A tyrosine lay midway along a strand of the target, offering a binder both its aromatic ring and its backbone. The target was an ATP synthase F1 complex delta/epsilon subunit N-terminal domain-containing protein from the Parcubacteria group, and the binder was a 122-residue nanobody.

Target sequence: MLRLIVAQVDKTLFEGEITQVTCPGEMGDLTVLSHHAPLVTPLRAGELKIVDHEGVETYIKVTGGILEVGSNTATILL

Starting nanobody: QVQLVESGGGSVQPGESLRLSCQASGRIVDFDAMAWYRQAPGKQRELVARITSGGSIKYGDSAWGRFTISRDNTRNTVYLQMTSLNVEDTAVYYCNGEEYIPGPNPATIYYWGRGTQVTVSS

Here is the predicted structure of the unmutated complex.
Amino acid sequence: MLRLIVAQVDKTLFEGEITQVTCPGEMGDLTVLSHHAPLVTPLRAGELKIVDHEGVETYIKVTGGILEVGSNTATILL
Amino acid sequence: QVQLVESGGGSVQPGESLRLSCQASGRIVDFDAMAWYRQAPGKQRELVARITSGGSIKYGDSAWGRFTISRDNTRNTVYLQMTSLNVEDTAVYYCNGEEYIPGPNPATIYYWGRGTQVTVSS
């Protein structure tokens, strides 16, 4: 499982355990799963696709942000 | 988290009516809009009706004149009254909610339900 937080400065938009998140990276979409290697990358305008452990999808249209991947964690700051 | 749960689907004969409802649960969300979409086998999901928190309504082409959308903002519930149903209305009907997050980097969160089956057959 992957712990995902999507937040603005003063508001959490999503927080929970997920199986994957697909993000609009500068070089194209990238998908983060559990055990993904650490990285930090800027995000372009586009859409986050979040899939939880039951297969439920949440979509967040964003204008940009930063993705930070750690040990079984991912944080997206908008 | 927010969950949207549809109800009221079922099997009916042509000419009959159905009322779908969709209830939001979990975190309290002030949806900027709620909507009904449908997807028939082999077709793309299409808008049926959308209603904003201010009461503005848009109907898809297939729904015009036969379907009425309404919402209860106090219960985060949206309804679809369907009348004069025909076989081409057979589809899975999905509830949708939109939450706009303002700020210097605005975002929109789209919430989807799992759908409720509507079948129209003689």

All structures and binding outcomes here were predicted, and none was measured. Numbering runs sequentially along each chain, without an antibody scheme.

At the start, the nanobody's CDR3 loop ran beside that strand, its Thr108 and Tyr110 pairing backbone to backbone with target Lys61 and Tyr59. Binder Glu99 and Arg114 formed salt bridges with target Lys11 and Glu54.

## Round 1: Ile101Ser/Ala107Pro/Thr108Ser

In CDR3, Ile101 rested against target Lys11 and Leu13, Ala107 grazed a patch around Leu13 and Ile60, and Thr108 paired with Lys61. When binding was modelled, the result was a loss relative to the starting design. No reliable pose emerged, so lost hydrophobic contact and a proline-constrained backbone were only possible causes.

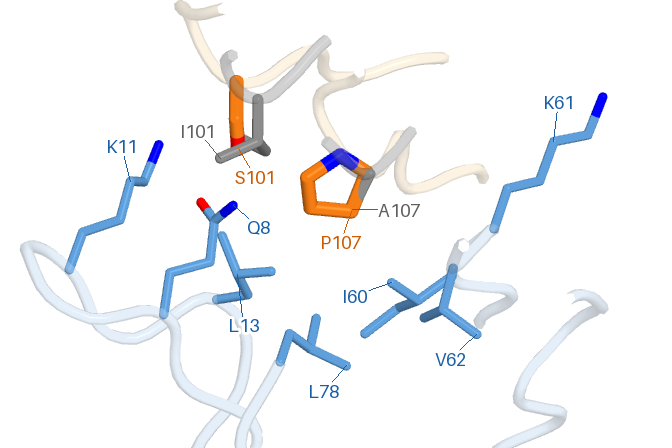
Ala107Pro and Ile101Ser near target Lys11, Leu13 and Ile60, with old side chains gray, new ones orange and target residues blue. Here and below, any dashes link polar atoms that lie close in one sampled model; the text goes by what most predictions agree on, which may be fewer bonds.

## Round 2: Asn105Lys

Binder Asn105 made a backbone hydrogen bond to target Gln8 and leaned on Leu78. The predicted effect of the swap was to improve binding, and it was carried forward. Lysine kept both contacts, while binder Pro106 lost touch with target Thr63. The contacts did not explain the gain.

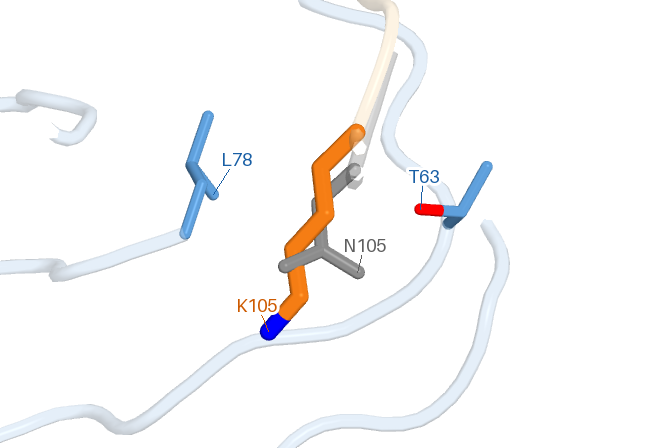
Asn105Lys beside target Thr63 and Leu78.

## Round 3: Thr108Ile/Ile109Leu/Tyr111Lys

Binder Thr108 paired with target Lys61, while Ile109 lay against target Leu13 and Ile60, and Tyr111 against Thr58. Predicted recognition was far poorer than in the best design so far. The variant could not be placed with confidence, and no single swap could be blamed.

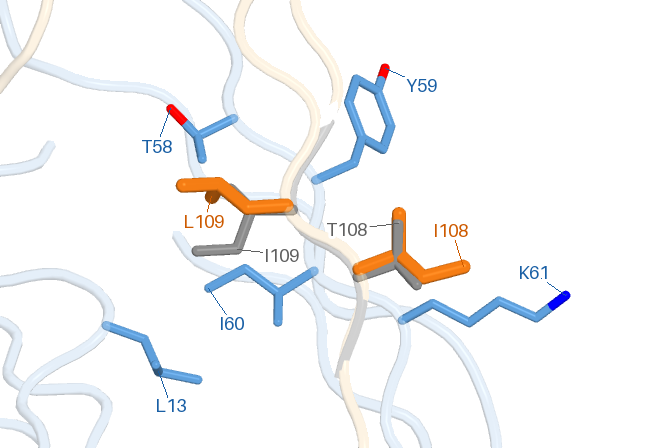
Ile109Leu and Thr108Ile with target Leu13, Ile60 and Lys61.

## Round 4: Ile101Leu/Tyr110Phe/Tyr111Lys

Binder Ile101 touched target Lys11 and Leu13, and the two tyrosines met target Tyr59 and Thr58. Relative to the best design so far, the variant was expected to bind far worse. Its pose was uncertain. Tyr111Lys, shared with round 3 and the least conservative swap here, was a plausible but unproven cause.

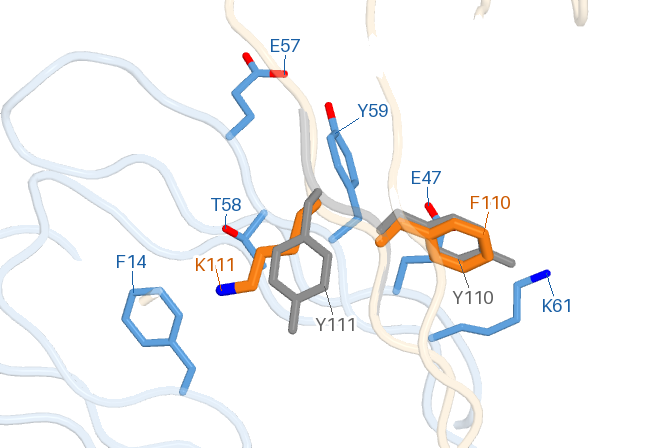
Tyr110Phe and Tyr111Lys beside target Thr58 and Tyr59.

## Round 5: Ile28Asn/Asp30Phe/Ala107Val

Ile28 and Asp30, in CDR1, had no lasting target contact, and Ala107 only brushed target Leu13, Ile60, Lys61 and Leu78. The computed result was a gain in binding, and all three swaps joined the best design so far.

Val107 settled against target Leu13, which binder Ile109 no longer touched, while the CDR1 residues stayed uninvolved. Better filling of a hydrophobic patch was the likely reason, although the valine swap was not made alone.

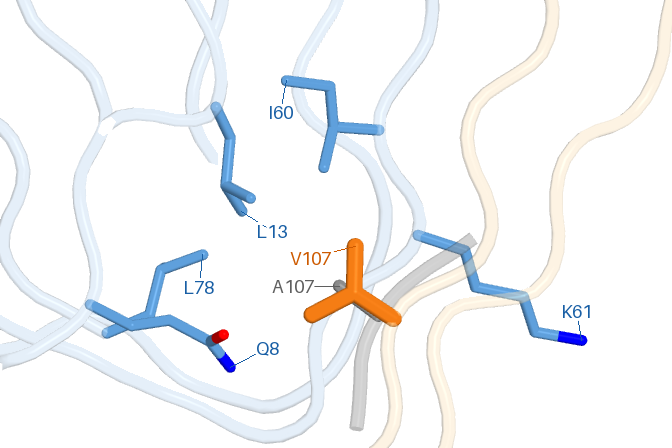
Ala107Val among target Leu13, Ile60 and Leu78.

## Round 6: Val107Thr

Binder Val107 sat against target Leu13. The swap reduced predicted binding, so valine stayed. Threonine traded that contact for a hydrogen bond to the backbone of target Lys61, a residue that binder Tyr110 now also touched. Because threonine resembles valine with a hydroxyl replacing one methyl, the loss suggested that this patch preferred a nonpolar group.

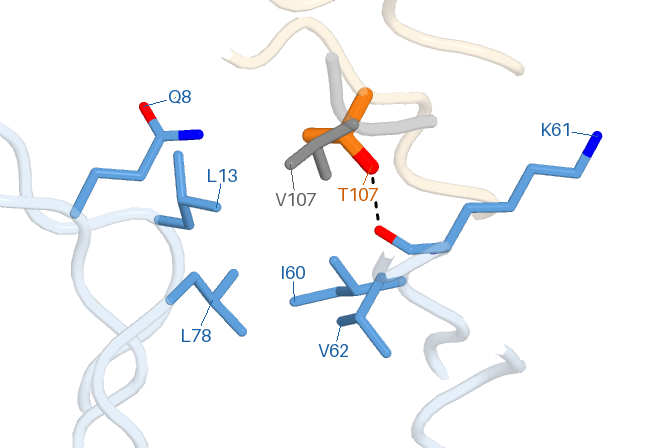
Val107Thr near target Leu13 and Lys61.

## Round 7: Lys105Val/Ile109Leu

Binder Lys105 held the backbone hydrogen bond to target Gln8, and Ile109 pressed on target Ile60. Modelled recognition was much poorer than in the best design so far. No dependable pose was found. Losing the beneficial lysine or moving the side-chain branch at 109 could each have contributed.

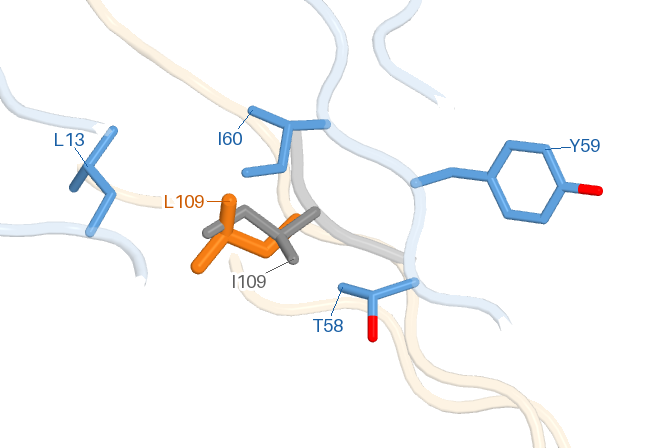
Ile109Leu beside target Leu13 and Ile60.

## Round 8: Tyr111Asp

Binder Tyr111 lay on target Thr58. The variant was predicted to bind worse than the best design so far. Aspartate hydrogen-bonded to Thr58 instead, and binder Gln1 lost a hydrogen bond to the backbone of target Glu15. A small carboxylate, costly to strip of water, probably could not replace the ring's broad contact.

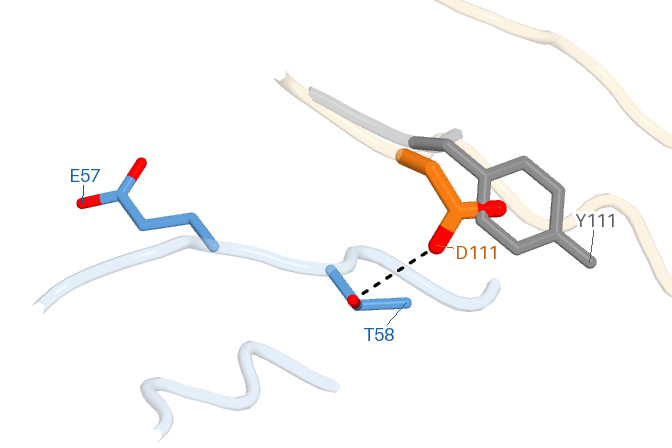
Tyr111Asp with target Glu57 and Thr58.

## Round 9: Thr108Ser/Ile109Leu/Tyr110Asn

These consecutive binder residues faced target Lys61, Ile60 and Tyr59, respectively. The calculation returned a large loss of binding against the best design so far, with no trustworthy pose. All three replacements favor strand geometry less than the originals, which may have undermined the backbone pairing.

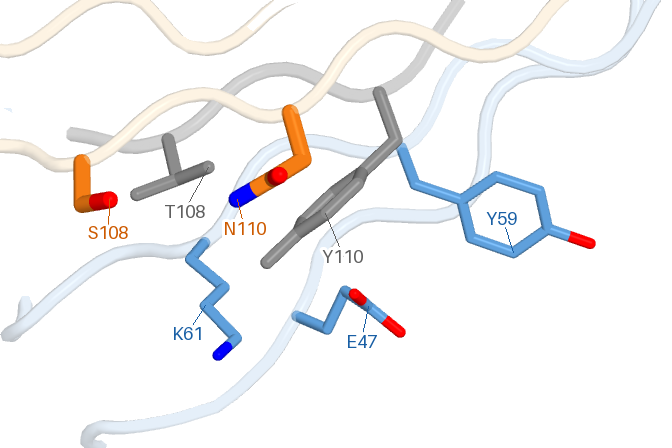
Tyr110Asn and Thr108Ser facing target Glu47, Tyr59 and Lys61.

## Round 10: Thr108Tyr/Tyr110Arg

Binder Thr108 and Tyr110 paired with the backbones of target Lys61 and Tyr59, and Tyr110 also nestled against its partner. Together the swaps improved predicted binding, giving a new best design so far.

Both pairings survived. Tyr108 added packing against target Lys61, while Arg110 kept contact with Tyr59 and formed a salt bridge with target Glu47. Either addition could have driven the gain, which came despite binder Arg27 approaching the similarly charged target Lys11.

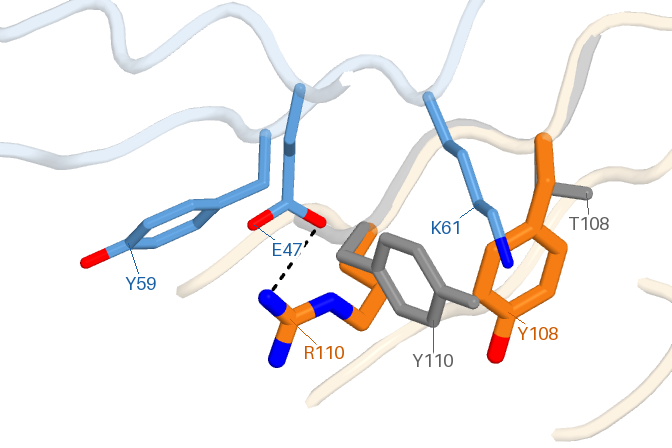
Tyr110Arg and Thr108Tyr facing target Glu47, Tyr59 and Lys61.

## Round 11: Arg27Lys/Arg110Phe/Tyr111Arg

Arg27 of CDR1 lay near target Lys11, Arg110 bridged to target Glu47, and Tyr111 covered target Thr58. Predicted recognition was poorer, and the swaps were dropped.

Lys27 made no stable contact, Phe110 touched target Tyr59 and Lys61, and Arg111 hydrogen-bonded to the backbone of target Leu13. Losing the salt bridge and the Thr58 contact probably outweighed any relief of repulsion.

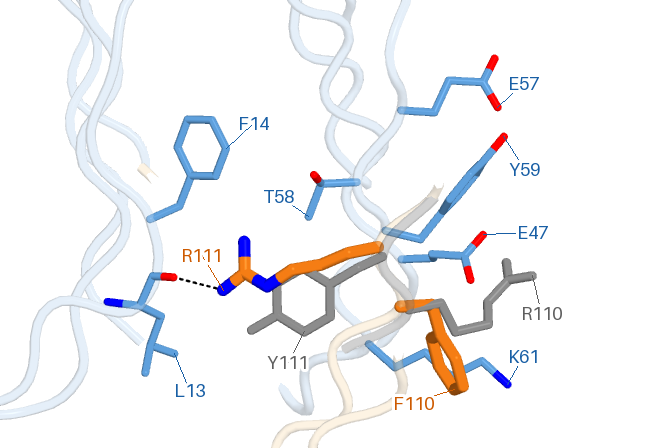
Arg110Phe and Tyr111Arg with target Leu13, Glu47, Thr58 and Tyr59.

## Round 12: Ile109Ala

Binder Ile109 fitted against target Ile60. Relative to the best design so far, the variant was expected to bind far worse. Alanine scarcely reached target Tyr59 and Ile60, and binder Ile101 left target Leu13, although binder Gln1 gained contact with Glu15. This isolated swap suggested that isoleucine served as a hydrophobic anchor for the loop.

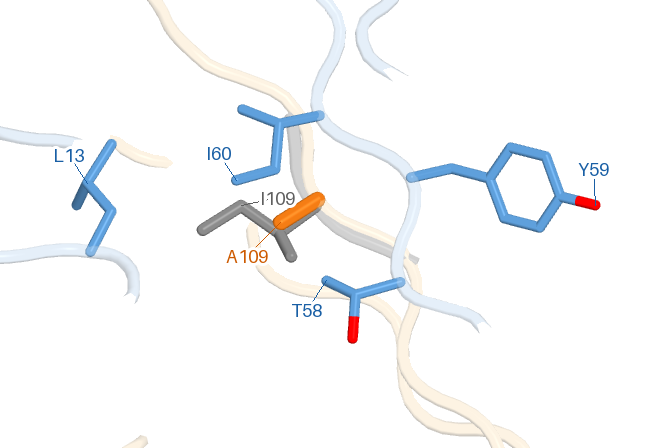
Ile109Ala near target Leu13, Tyr59 and Ile60.

## Round 13: Pro106Gly/Val107Leu/Ile109Thr

These binder residues touched target Thr63, Leu13 and Ile60, respectively. Modelled binding fell far below that of the best design so far. Without a reliable pose, a looser loop, crowding at 107 and polarity at 109 all remained possible explanations.

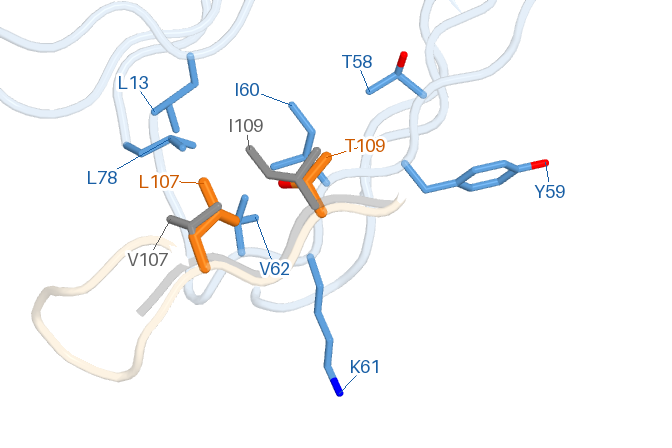
Val107Leu and Ile109Thr, laid onto the earlier design's pose, near target Leu13 and Ile60.

## Round 14: Pro106Phe/Tyr108Ala

Binder Pro106 met target Thr63, and Tyr108 both paired with and lay against target Lys61. The swaps sharply reduced predicted binding and were not kept. Ala108 retained only the backbone bond, and Phe106 contacted Lys61 in place of Thr63. Binder Ile101 gained contact with target Lys11 as Arg27 withdrew from it. The new contacts apparently could not replace the tyrosine's surface, the proline's rigidity, or both.

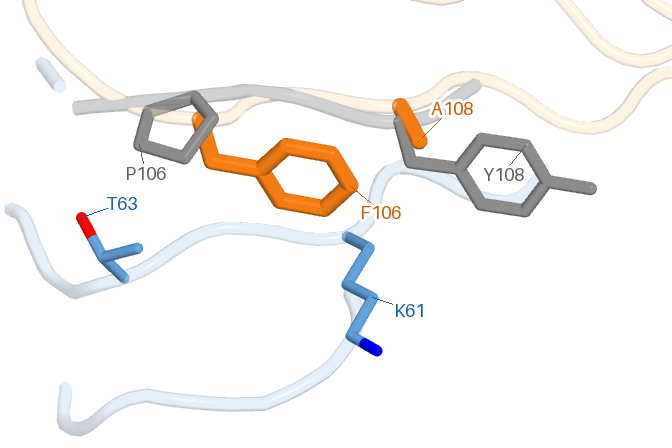
Tyr108Ala and Pro106Phe beside target Lys61 and Thr63.

## Round 15: Ile101Val/Lys105Gly/Val107Ile

Binder Ile101 and Val107 shared target Leu13, and Lys105 bonded to target Gln8. Computed recognition was far poorer than in the best design so far. Yet those contacts persisted, Val101 also reached target Lys11, and Ile107 reached target Val62 and Leu78. The contacts left the loss unexplained, though glycine's flexibility or crowding at 107 may have contributed.

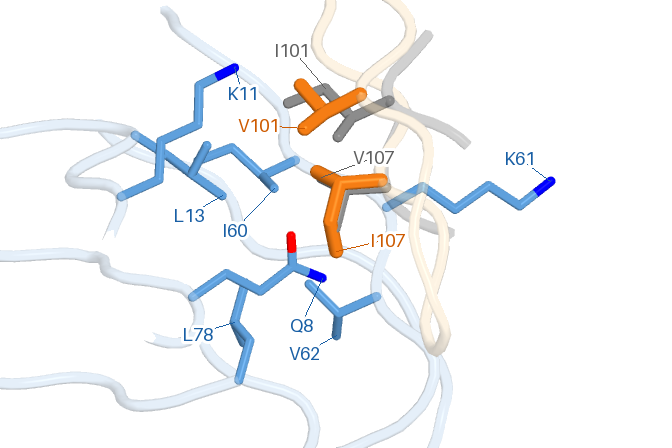
Val107Ile and Ile101Val among target Lys11, Leu13, Val62 and Leu78.

## Round 16: Glu99Asn

Glu99 of CDR3 by now only skimmed target Lys11. The variant was predicted to bind worse than the best design so far. Asn99 found no steady partner, and binder Arg27 no longer lay near Lys11. The negative charge had probably attracted that lysine even without a close salt bridge.

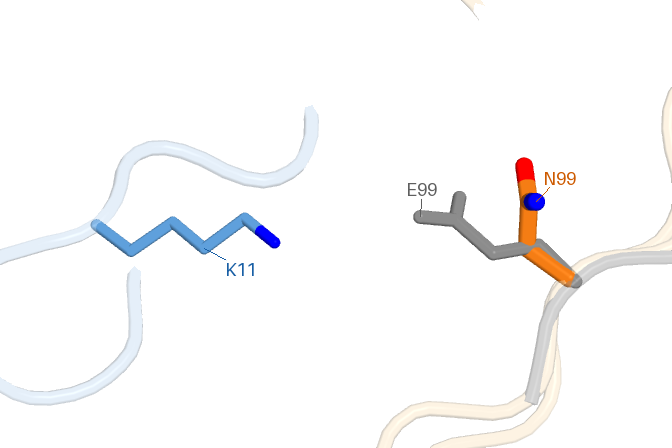
Glu99Asn near target Lys11.

## What the predictions favored

The best design overall came from round 10 and carried Ile28Asn/Asp30Phe/Asn105Lys/Ala107Val/Thr108Tyr/Tyr110Arg. It was predicted to bind far better than the start, with a confidently modelled interface.

Final nanobody: QVQLVESGGGSVQPGESLRLSCQASGRNVFFDAMAWYRQAPGKQRELVARITSGGSIKYGDSAWGRFTISRDNTRNTVYLQMTSLNVEDTAVYYCNGEEYIPGPKPVYIRYWGRGTQVTVSS

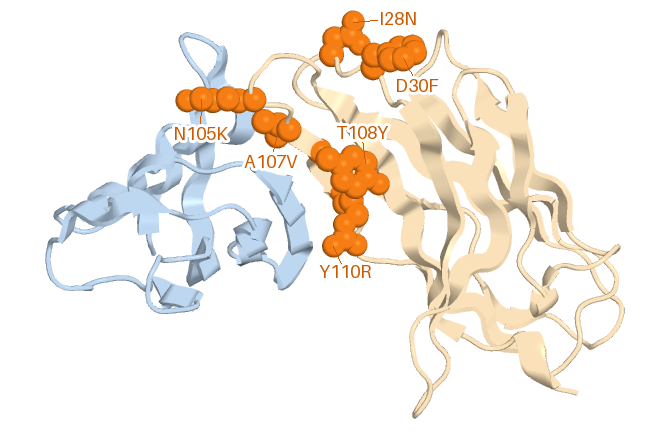
The final complex, with the target pale blue, the binder pale orange and side chains that differ from the start as orange spheres.

The predictions favored a binder strand whose residues 108, 110 and 112 paired with the backbones of target Lys61, Tyr59 and Glu57. Tyrosine at 108 and arginine at 110 were favored as a pair, covering target Lys61 and answering the charge of Glu47. Hydrophobic contact came from binder Ile109 on target Ile60, Tyr111 on Thr58, and Val107 and Ile101 on Leu13. Lysine at 105 and glutamate at 99 were each preferred to asparagine. Framework Trp112 and Arg114, the latter bridging to target Glu54, were never varied.

Single swaps argued against shrinking binder residue 109, making 107 polar or putting aspartate at 111. Combinations containing leucine at 109, a residue larger than valine at 107 or a new glycine in the loop also fared badly, though those swaps were never isolated. A new hydrogen bond did not preserve predicted binding when it replaced well-fitted nonpolar contact.